The starting design is a nanobody that sits against a group of loops on its target, an amidase from Pseudonocardiaceae. Every structure and binding effect described here is computed, not measured.

Target sequence: MRIAITLAAAAIALSACGMPDQDSDQGADGSPQAAPTTETTTSAPATAQTTEKPRSTPSAGTKQVRIVDFVFEPGDITVPVGTTVVWQQLDDSTHTVDFDDGEKSGDMAKGDTYRHTFDTPGKYPYLCFYHPRMTGTVTVTG

Starting nanobody, numbered sequentially rather than by an antibody scheme: QVQLQESGGGLVQPGGSLRLSCAASGTGAGIFAAGWYRQAPGKERELVASIGSLGRTRYAESVEGRFTISRDNVKNTLYLQMNSLKPEDTAMYYCRDMDRGSWGQGTQVTVSS

Folding the sequences together gives this model.
């Protein structure tokens, strides 16, 4: 009987605060529509550039990555400094986000998320500890 | 369906040793990426040791140097050798298949002076 195991909220559950925004945007947008929201999170780009009530740009400080079918999707992303990247774990398998510089998510079960804000430009390769062929890279510009 | 069965728990005095086993059975039963978690009364379940699909291991700081995770790919069994046991190691120990997300039912380890 292995039910109801207390869900231990994994370590991730407590990460929380400090998020500069609560963005619900997912992924890069690149599209032209609605003043294609660029994924910029630069401080205040004056993007209010469109003075009418545009479809306002969603919070540009967040970028999503899905963990699904043993891949990070998208696997390589480029974001400006200050961006918070959010990994969403969608596999039944257990995965991690382990950066070469020592930053680590801890074990992620299906439904978990891991957030990290990048404050220094550079390249940040990462992989899953359990499945080392699952790799990705965050490139931070600024 | 893969089923995991832990064994090897028991009562032991501080400083003693135990070896836990987790046998995988069922269709497609292989253990490659896997780990051991534990849950003490009133506490949340925590990772104790893990092994990646290519054999790399990692340990919680509280057990490093005292516990060793290993696996036998012929027997489809994961092991946790636990040495120099302390009262704070008392917990229910669970194995987990990290490729499928499956859990075993647990085996109790009690370290009592």
């Amino acid at each position: 009987m292995r039910i109801a195991i207390t869900l231990a909220a994994a370590a991730i559950a407590l990460s929380a605060c400090g998020m500069p925004d609560q963005d619900s945007d997912q992924g890069a947008d690149g599209s032209p529509q609605a003043a294609p929201t660029t994924e910029t999170t630069t401080s205040a780009p004056a993007t209010a550039q469109t003075t009418e009530k545009p479809r306002s740009t969603p919070s540009a400080g967040t970028k999503q990555v899905r963990i699904v079918d043993f891949v990070f999707e998208p696997g390589d992303i480029t974001v400006p400094v200050g961006t918070t990247v959010v990994w969403q774990q969608l596999d039944d398998s257990t995965h991690t986000v382990d950066f070469d510089d020592g930053e680590k998510s801890g074990d992620m079960a299906k439904g978990d998320t891991y957030r990290h804000t990048f404050d220094t430009p550079g390249k940040y390769p990462y992989l899953c500890f359990y499945h080392p062929r699952m790799t990705g890279t965050v490139t931070v510009t600024g | 369906q893969v089923q995991l069965q832990e064994s090897g728990g028991g009562l032991v005095q501080p400083g003693g040793s135990l070896r836990l086993s987790c046998a995988a059975s069922g269709t497609g039963a292989g253990i490659f990426a896997a780990g051991w978690y534990r849950q003490a009364p009133g506490k949340e379940r925590e990772l104790v040791a893990s092994i990646g699909s290519l054999g790399r291991t990692r340990y919680a700081e509280s057990v490093e140097g005292r516990f060793t995770i290993s696996r036998d790919n012929v027997k489809n069994t994961l092991y946790l050798q636990m040495n120099s046991l302390k009262p704070e190691d008392t917990a229910m120990y669970y194995c987990r298949d990290m490729d499928r997300g499956s859990w075993g039912q647990g085996t109790q380890v009690t370290v009592s002076s």

Target Y130 is the hub of the interface: binder A33 in CDR1, S50 and S53 in CDR2, and M98 in CDR3 all meet it. CDR2 also covers target F129 and P132, and its R58 forms a salt bridge with target D98. CDR3 hydrogen-bonds to target S93, T94 and H131, and framework Y37 to target D107. Each variant is made from the incumbent, the best design so far.

## S53I

In silico, the S53I variant's affinity falls far below the starting design's. This CDR2 position keeps its backbone hydrogen bond with target Y130, but isoleucine lacks the hydroxyl that makes a second one. The pose shifts, and new packing against target P132 apparently fails to compensate.

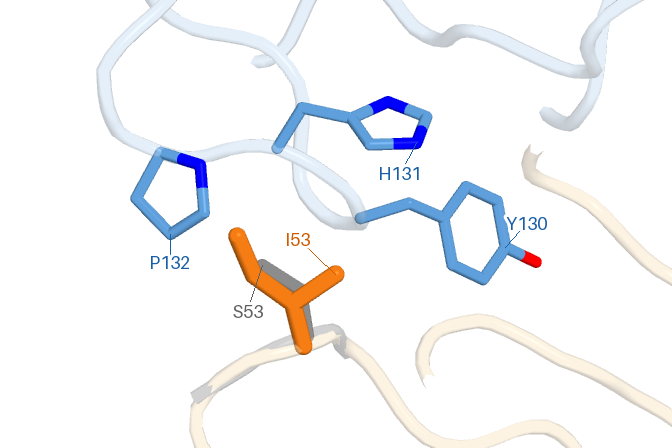
S53I beside target Y130, H131 and P132, with the old side chain gray, the new one orange and target residues blue. Dashes in these pictures mark polar contacts in a single prediction; the text counts only contacts that most of the models share.

## G52S, L54F and G101D

The variant with G52S, L54F and G101D is predicted to bind much worse. In the incumbent, L54 rests on target P132, G52 grazes target F129 and Y130, and G101 in CDR3 grazes target D92 and S93. Larger side chains may crowd these places, but no reliable pose emerges to show the cause.

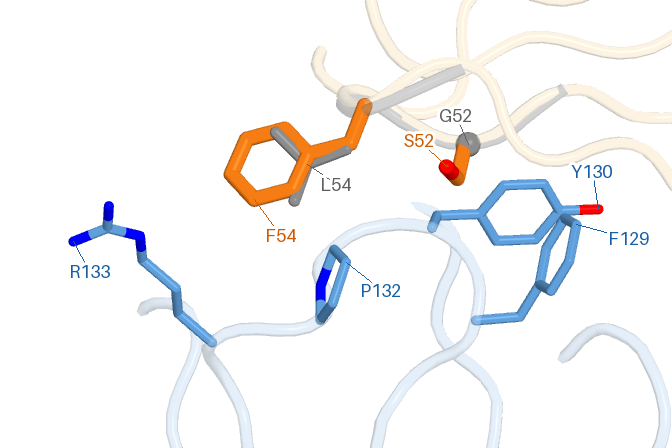
L54F and G52S laid onto the earlier pose, with target F129, Y130, P132 and R133.

## D99N and R100V

With D99N and R100V in CDR3, modelled binding comes out weaker than the incumbent's. The pose shifts, yet N99 keeps the hydrogen bonds to target S93 and H131, and position 100 remains marginal. The contacts do not explain the decline.

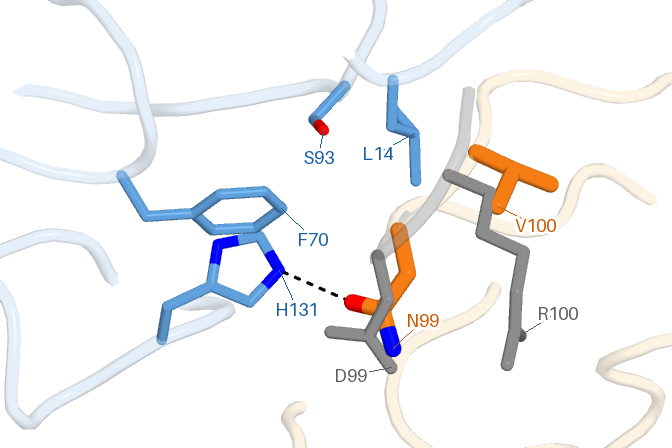
D99N and R100V with target L14, F70, S93 and H131.

## I51L

The I51L variant's computed affinity improves, making it the incumbent. Either side chain only brushes target F129 and Y130, but the pose shifts and neighbouring binder S50 gains packing on F129. The benefit is probably indirect, through the seating of CDR2.

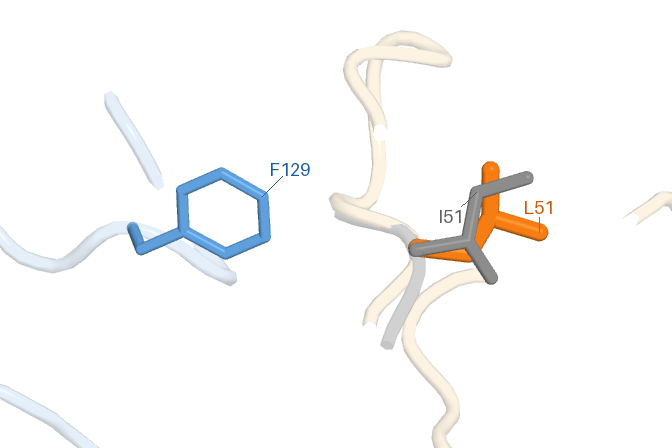
I51L near target F129.

## S50G, G52A and L54D

The variant with S50G, G52A and L54D is predicted to bind better, and all three replacements carry forward. Position 50 gives up its hydrogen bond to target Y130 and its packing on Y130 and F129, while the new methyl of A52 packs on both. D54 lies against target P132, without leucine's contact with target R133.

In the shifted pose, binder R56 gains a hydrogen bond to the target F129 backbone, and R58 loses its packing on target K104. CDR2 may now fit the aromatic pair better, although no single replacement can take the credit.

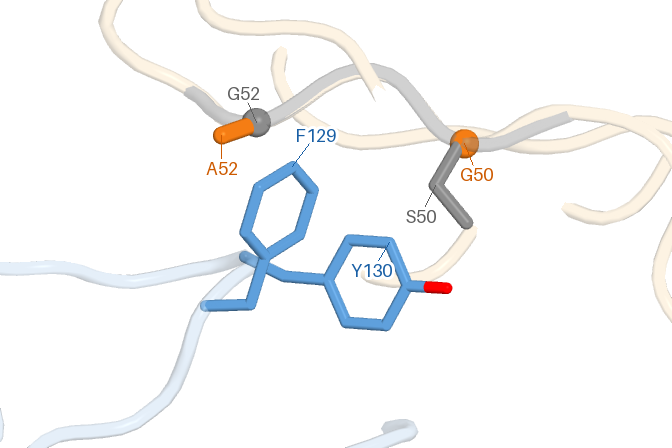
S50G and G52A with target F129 and Y130, the old binder laid onto the new pose.

## R58I

With R58I, predicted binding comes out far weaker. Isoleucine preserves this CDR2 position's packing on target F129, but the salt bridges to target D98 and D107 vanish and the pose moves. Hydrophobic contact alone seems a poor substitute for positive charge beside these acids.

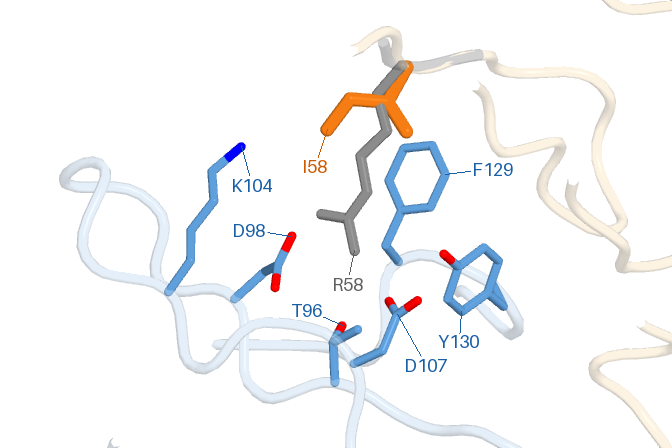
R58I with target T96, D98, K104, D107, F129 and Y130.

## M98D and R100I

In silico, affinity drops sharply with M98D and R100I, and the variant cannot be placed confidently. Binder M98 packs on target T94 and Y130 in the incumbent, whereas R100 hardly reaches the target. Burying a short, charged aspartate there is plausibly costly, though the two effects are not separated.

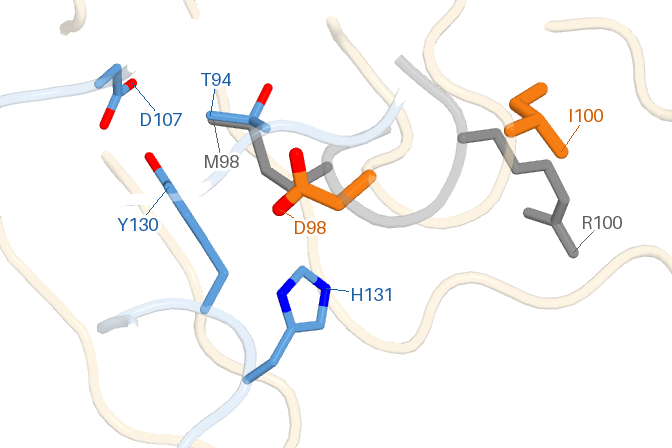
M98D and R100I with target T94, D107, Y130 and H131.

## S53N and R56L

The variant with S53N and R56L is expected to bind worse. N53 retains the backbone pairing with target Y130, and L56 still leans on target F129. However, the pose shifts and both CDR2 side chains lose their hydrogen bonds to the target backbone, a likely source of the decline.

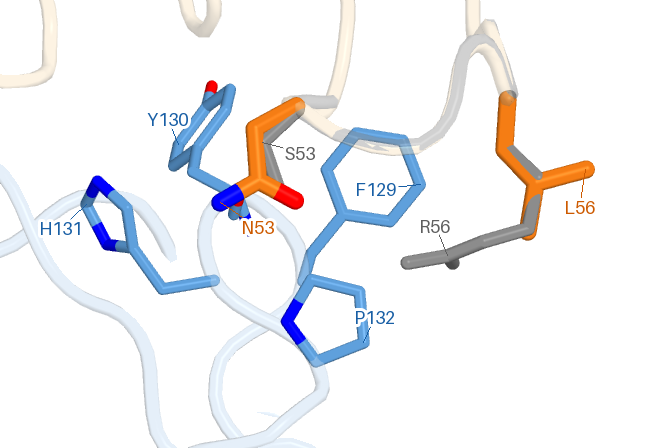
S53N and R56L with target F129, Y130, H131 and P132, the old binder laid onto the new pose.

## A33L, A34L and G101I

With A33L, A34L and G101I, computed binding is much weaker, and no dependable pose results. In the incumbent, A33 sits against target Y130, while A34 and G101 make only glancing contact. All three replacements add bulk, which may obstruct the interface or disturb the nanobody's fold.

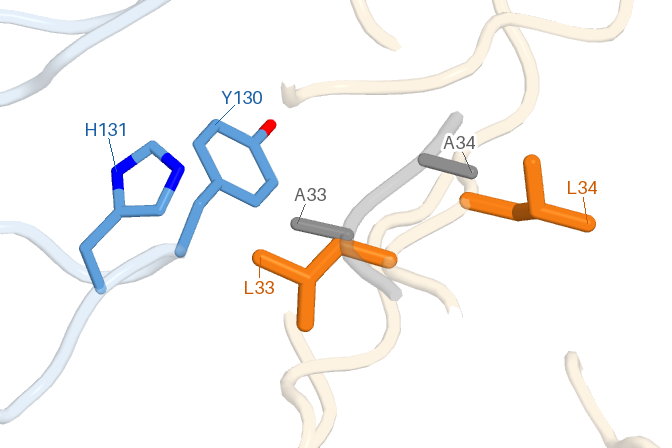
A33L and A34L beside target Y130 and H131.

## A34P, G50S and D54N

Modelled affinity declines steeply with A34P, G50S and D54N. Beforehand, binder A34 and G50 skim target Y130, and D54 packs on target P132; afterwards the placement is uncertain. Proline may distort the backbone, or the restored serine may crowd binder A52, but both ideas are conjecture.

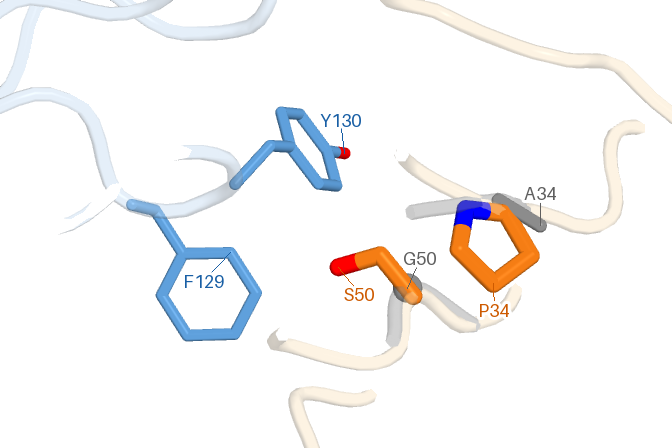
G50S and A34P laid onto the earlier pose, with target F129 and Y130.

## A29S and M98Q

The variant with A29S and M98Q is predicted to bind better and becomes the incumbent. As the pose adjusts, glutamine keeps methionine's backbone bond to target T94 and its packing on target T94 and Y130, while adding hydrogen bonds to both. An amide of similar reach suits these hydroxyl-bearing partners. Position 29 in CDR1 has no persistent contact either way, so M98Q is the likelier contributor, though it is not tested alone.

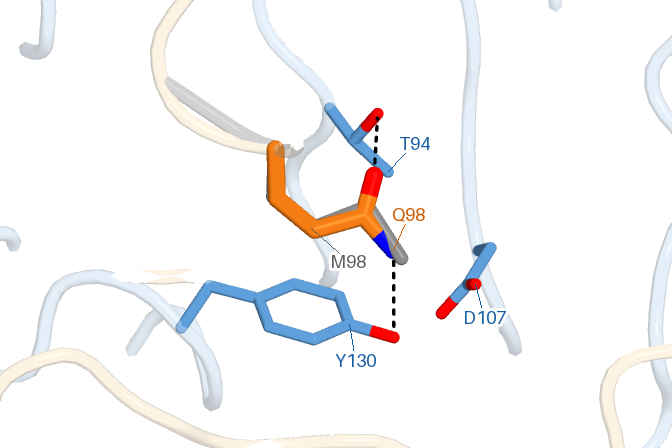
M98Q with target T94, D107 and Y130, the old binder laid onto the new pose.

## A33D and Q98Y

With A33D and Q98Y, predicted binding comes out far weaker, with no trustworthy pose. Both positions pack on target Y130 in the incumbent. A charge in place of the small alanine, or a bulky ring in place of the hydrogen-bonding amide, could spoil that fit.

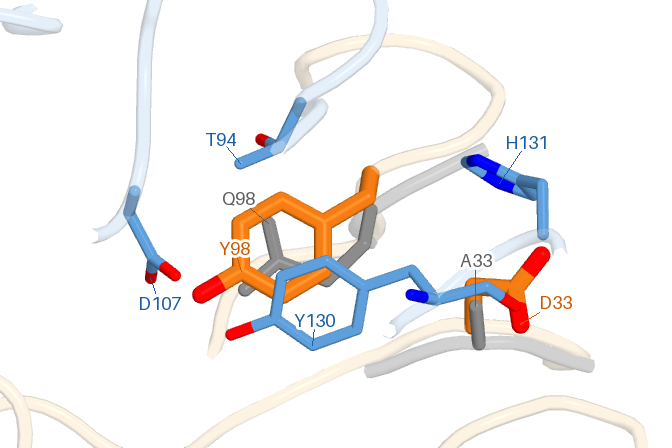
Q98Y and A33D laid onto the earlier pose, with target T94, D107, Y130 and H131.

## R58W

In silico, the R58W variant's affinity declines. Tryptophan still contacts target F129 in a shifted pose, but loses the salt bridge to target D98 and the packing on target K104 seen in the incumbent. These losses apparently outweigh any relief from removing a positive charge near K104.

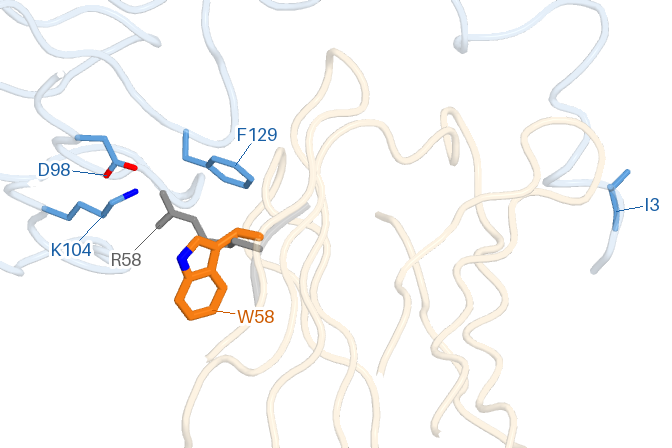
R58W with target I3, D98, K104 and F129.

## R96H and Q98H

The variant with R96H and Q98H in CDR3 is predicted to bind worse. H96 keeps a hydrogen bond to target T94. H98 preserves the backbone bond and packing, but loses glutamine's side-chain bonds to target T94 and Y130. That loss may explain the result, although the pose also shifts and binder Y37 gains packing on target D107.

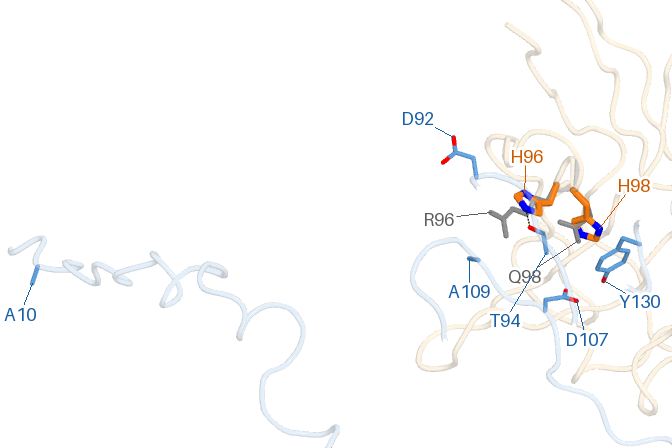
Q98H and R96H with target A10, D92, T94, D107, A109 and Y130.

## S53G and R96N

With S53G and R96N, computed binding comes out much weaker. The pose moves, with N96 still hydrogen-bonded to target T94. G53 keeps the backbone pairing with target Y130 but loses the hydroxyl's bond, and may also loosen CDR2. A cost from R96N cannot be excluded.

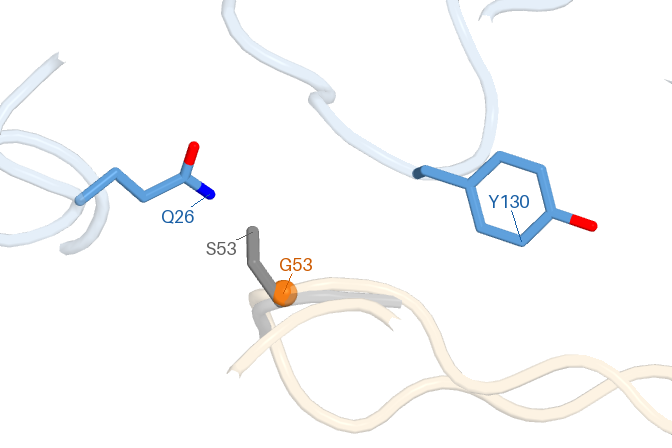
S53G with target Q26 and Y130, the old binder laid onto the new pose.

## What the target asks of a binder

The best design carries A29S, S50G, I51L, G52A, L54D and M98Q. It is predicted to bind far better than the start, with a confidently modelled interface.

Final sequence: QVQLQESGGGLVQPGGSLRLSCAASGTGSGIFAAGWYRQAPGKERELVAGLASDGRTRYAESVEGRFTISRDNVKNTLYLQMNSLKPEDTAMYYCRDQDRGSWGQGTQVTVSS

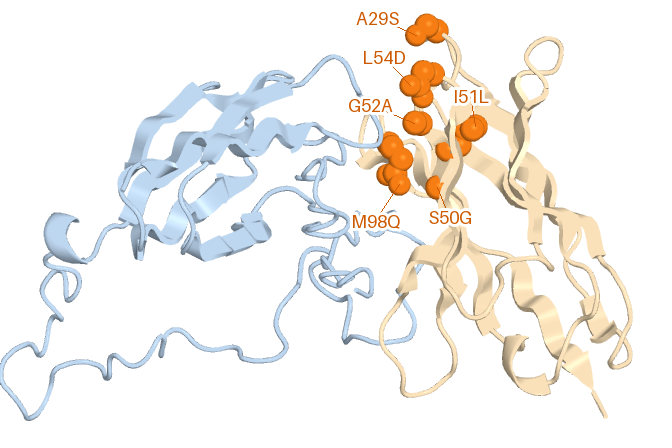
The final complex, with the target pale blue, the binder pale orange and side chains that differ from the start as orange spheres.

The predictions favor small residues around target F129 and Y130: alanine at binder positions 33 and 52, alongside G50, with leucine at 51 and aspartate accepted at 54. Polar contacts surround this packing. Binder S53 and R56 hydrogen-bond to the target backbone, R58 supplies a positive charge for target D98, and Q98 both packs on and hydrogen-bonds to target T94 and Y130. Binder Y37, R96 and D99 add bonds to target D107, T94 and H131, respectively.

The predictions disfavor trading the hydroxyl at 53 or the charge at 58 for hydrophobic bulk. Less certainly, because the replacements come in combinations, they argue against large or charged residues at 33, against replacing A34 or G101, and against aspartate, tyrosine or histidine at 98.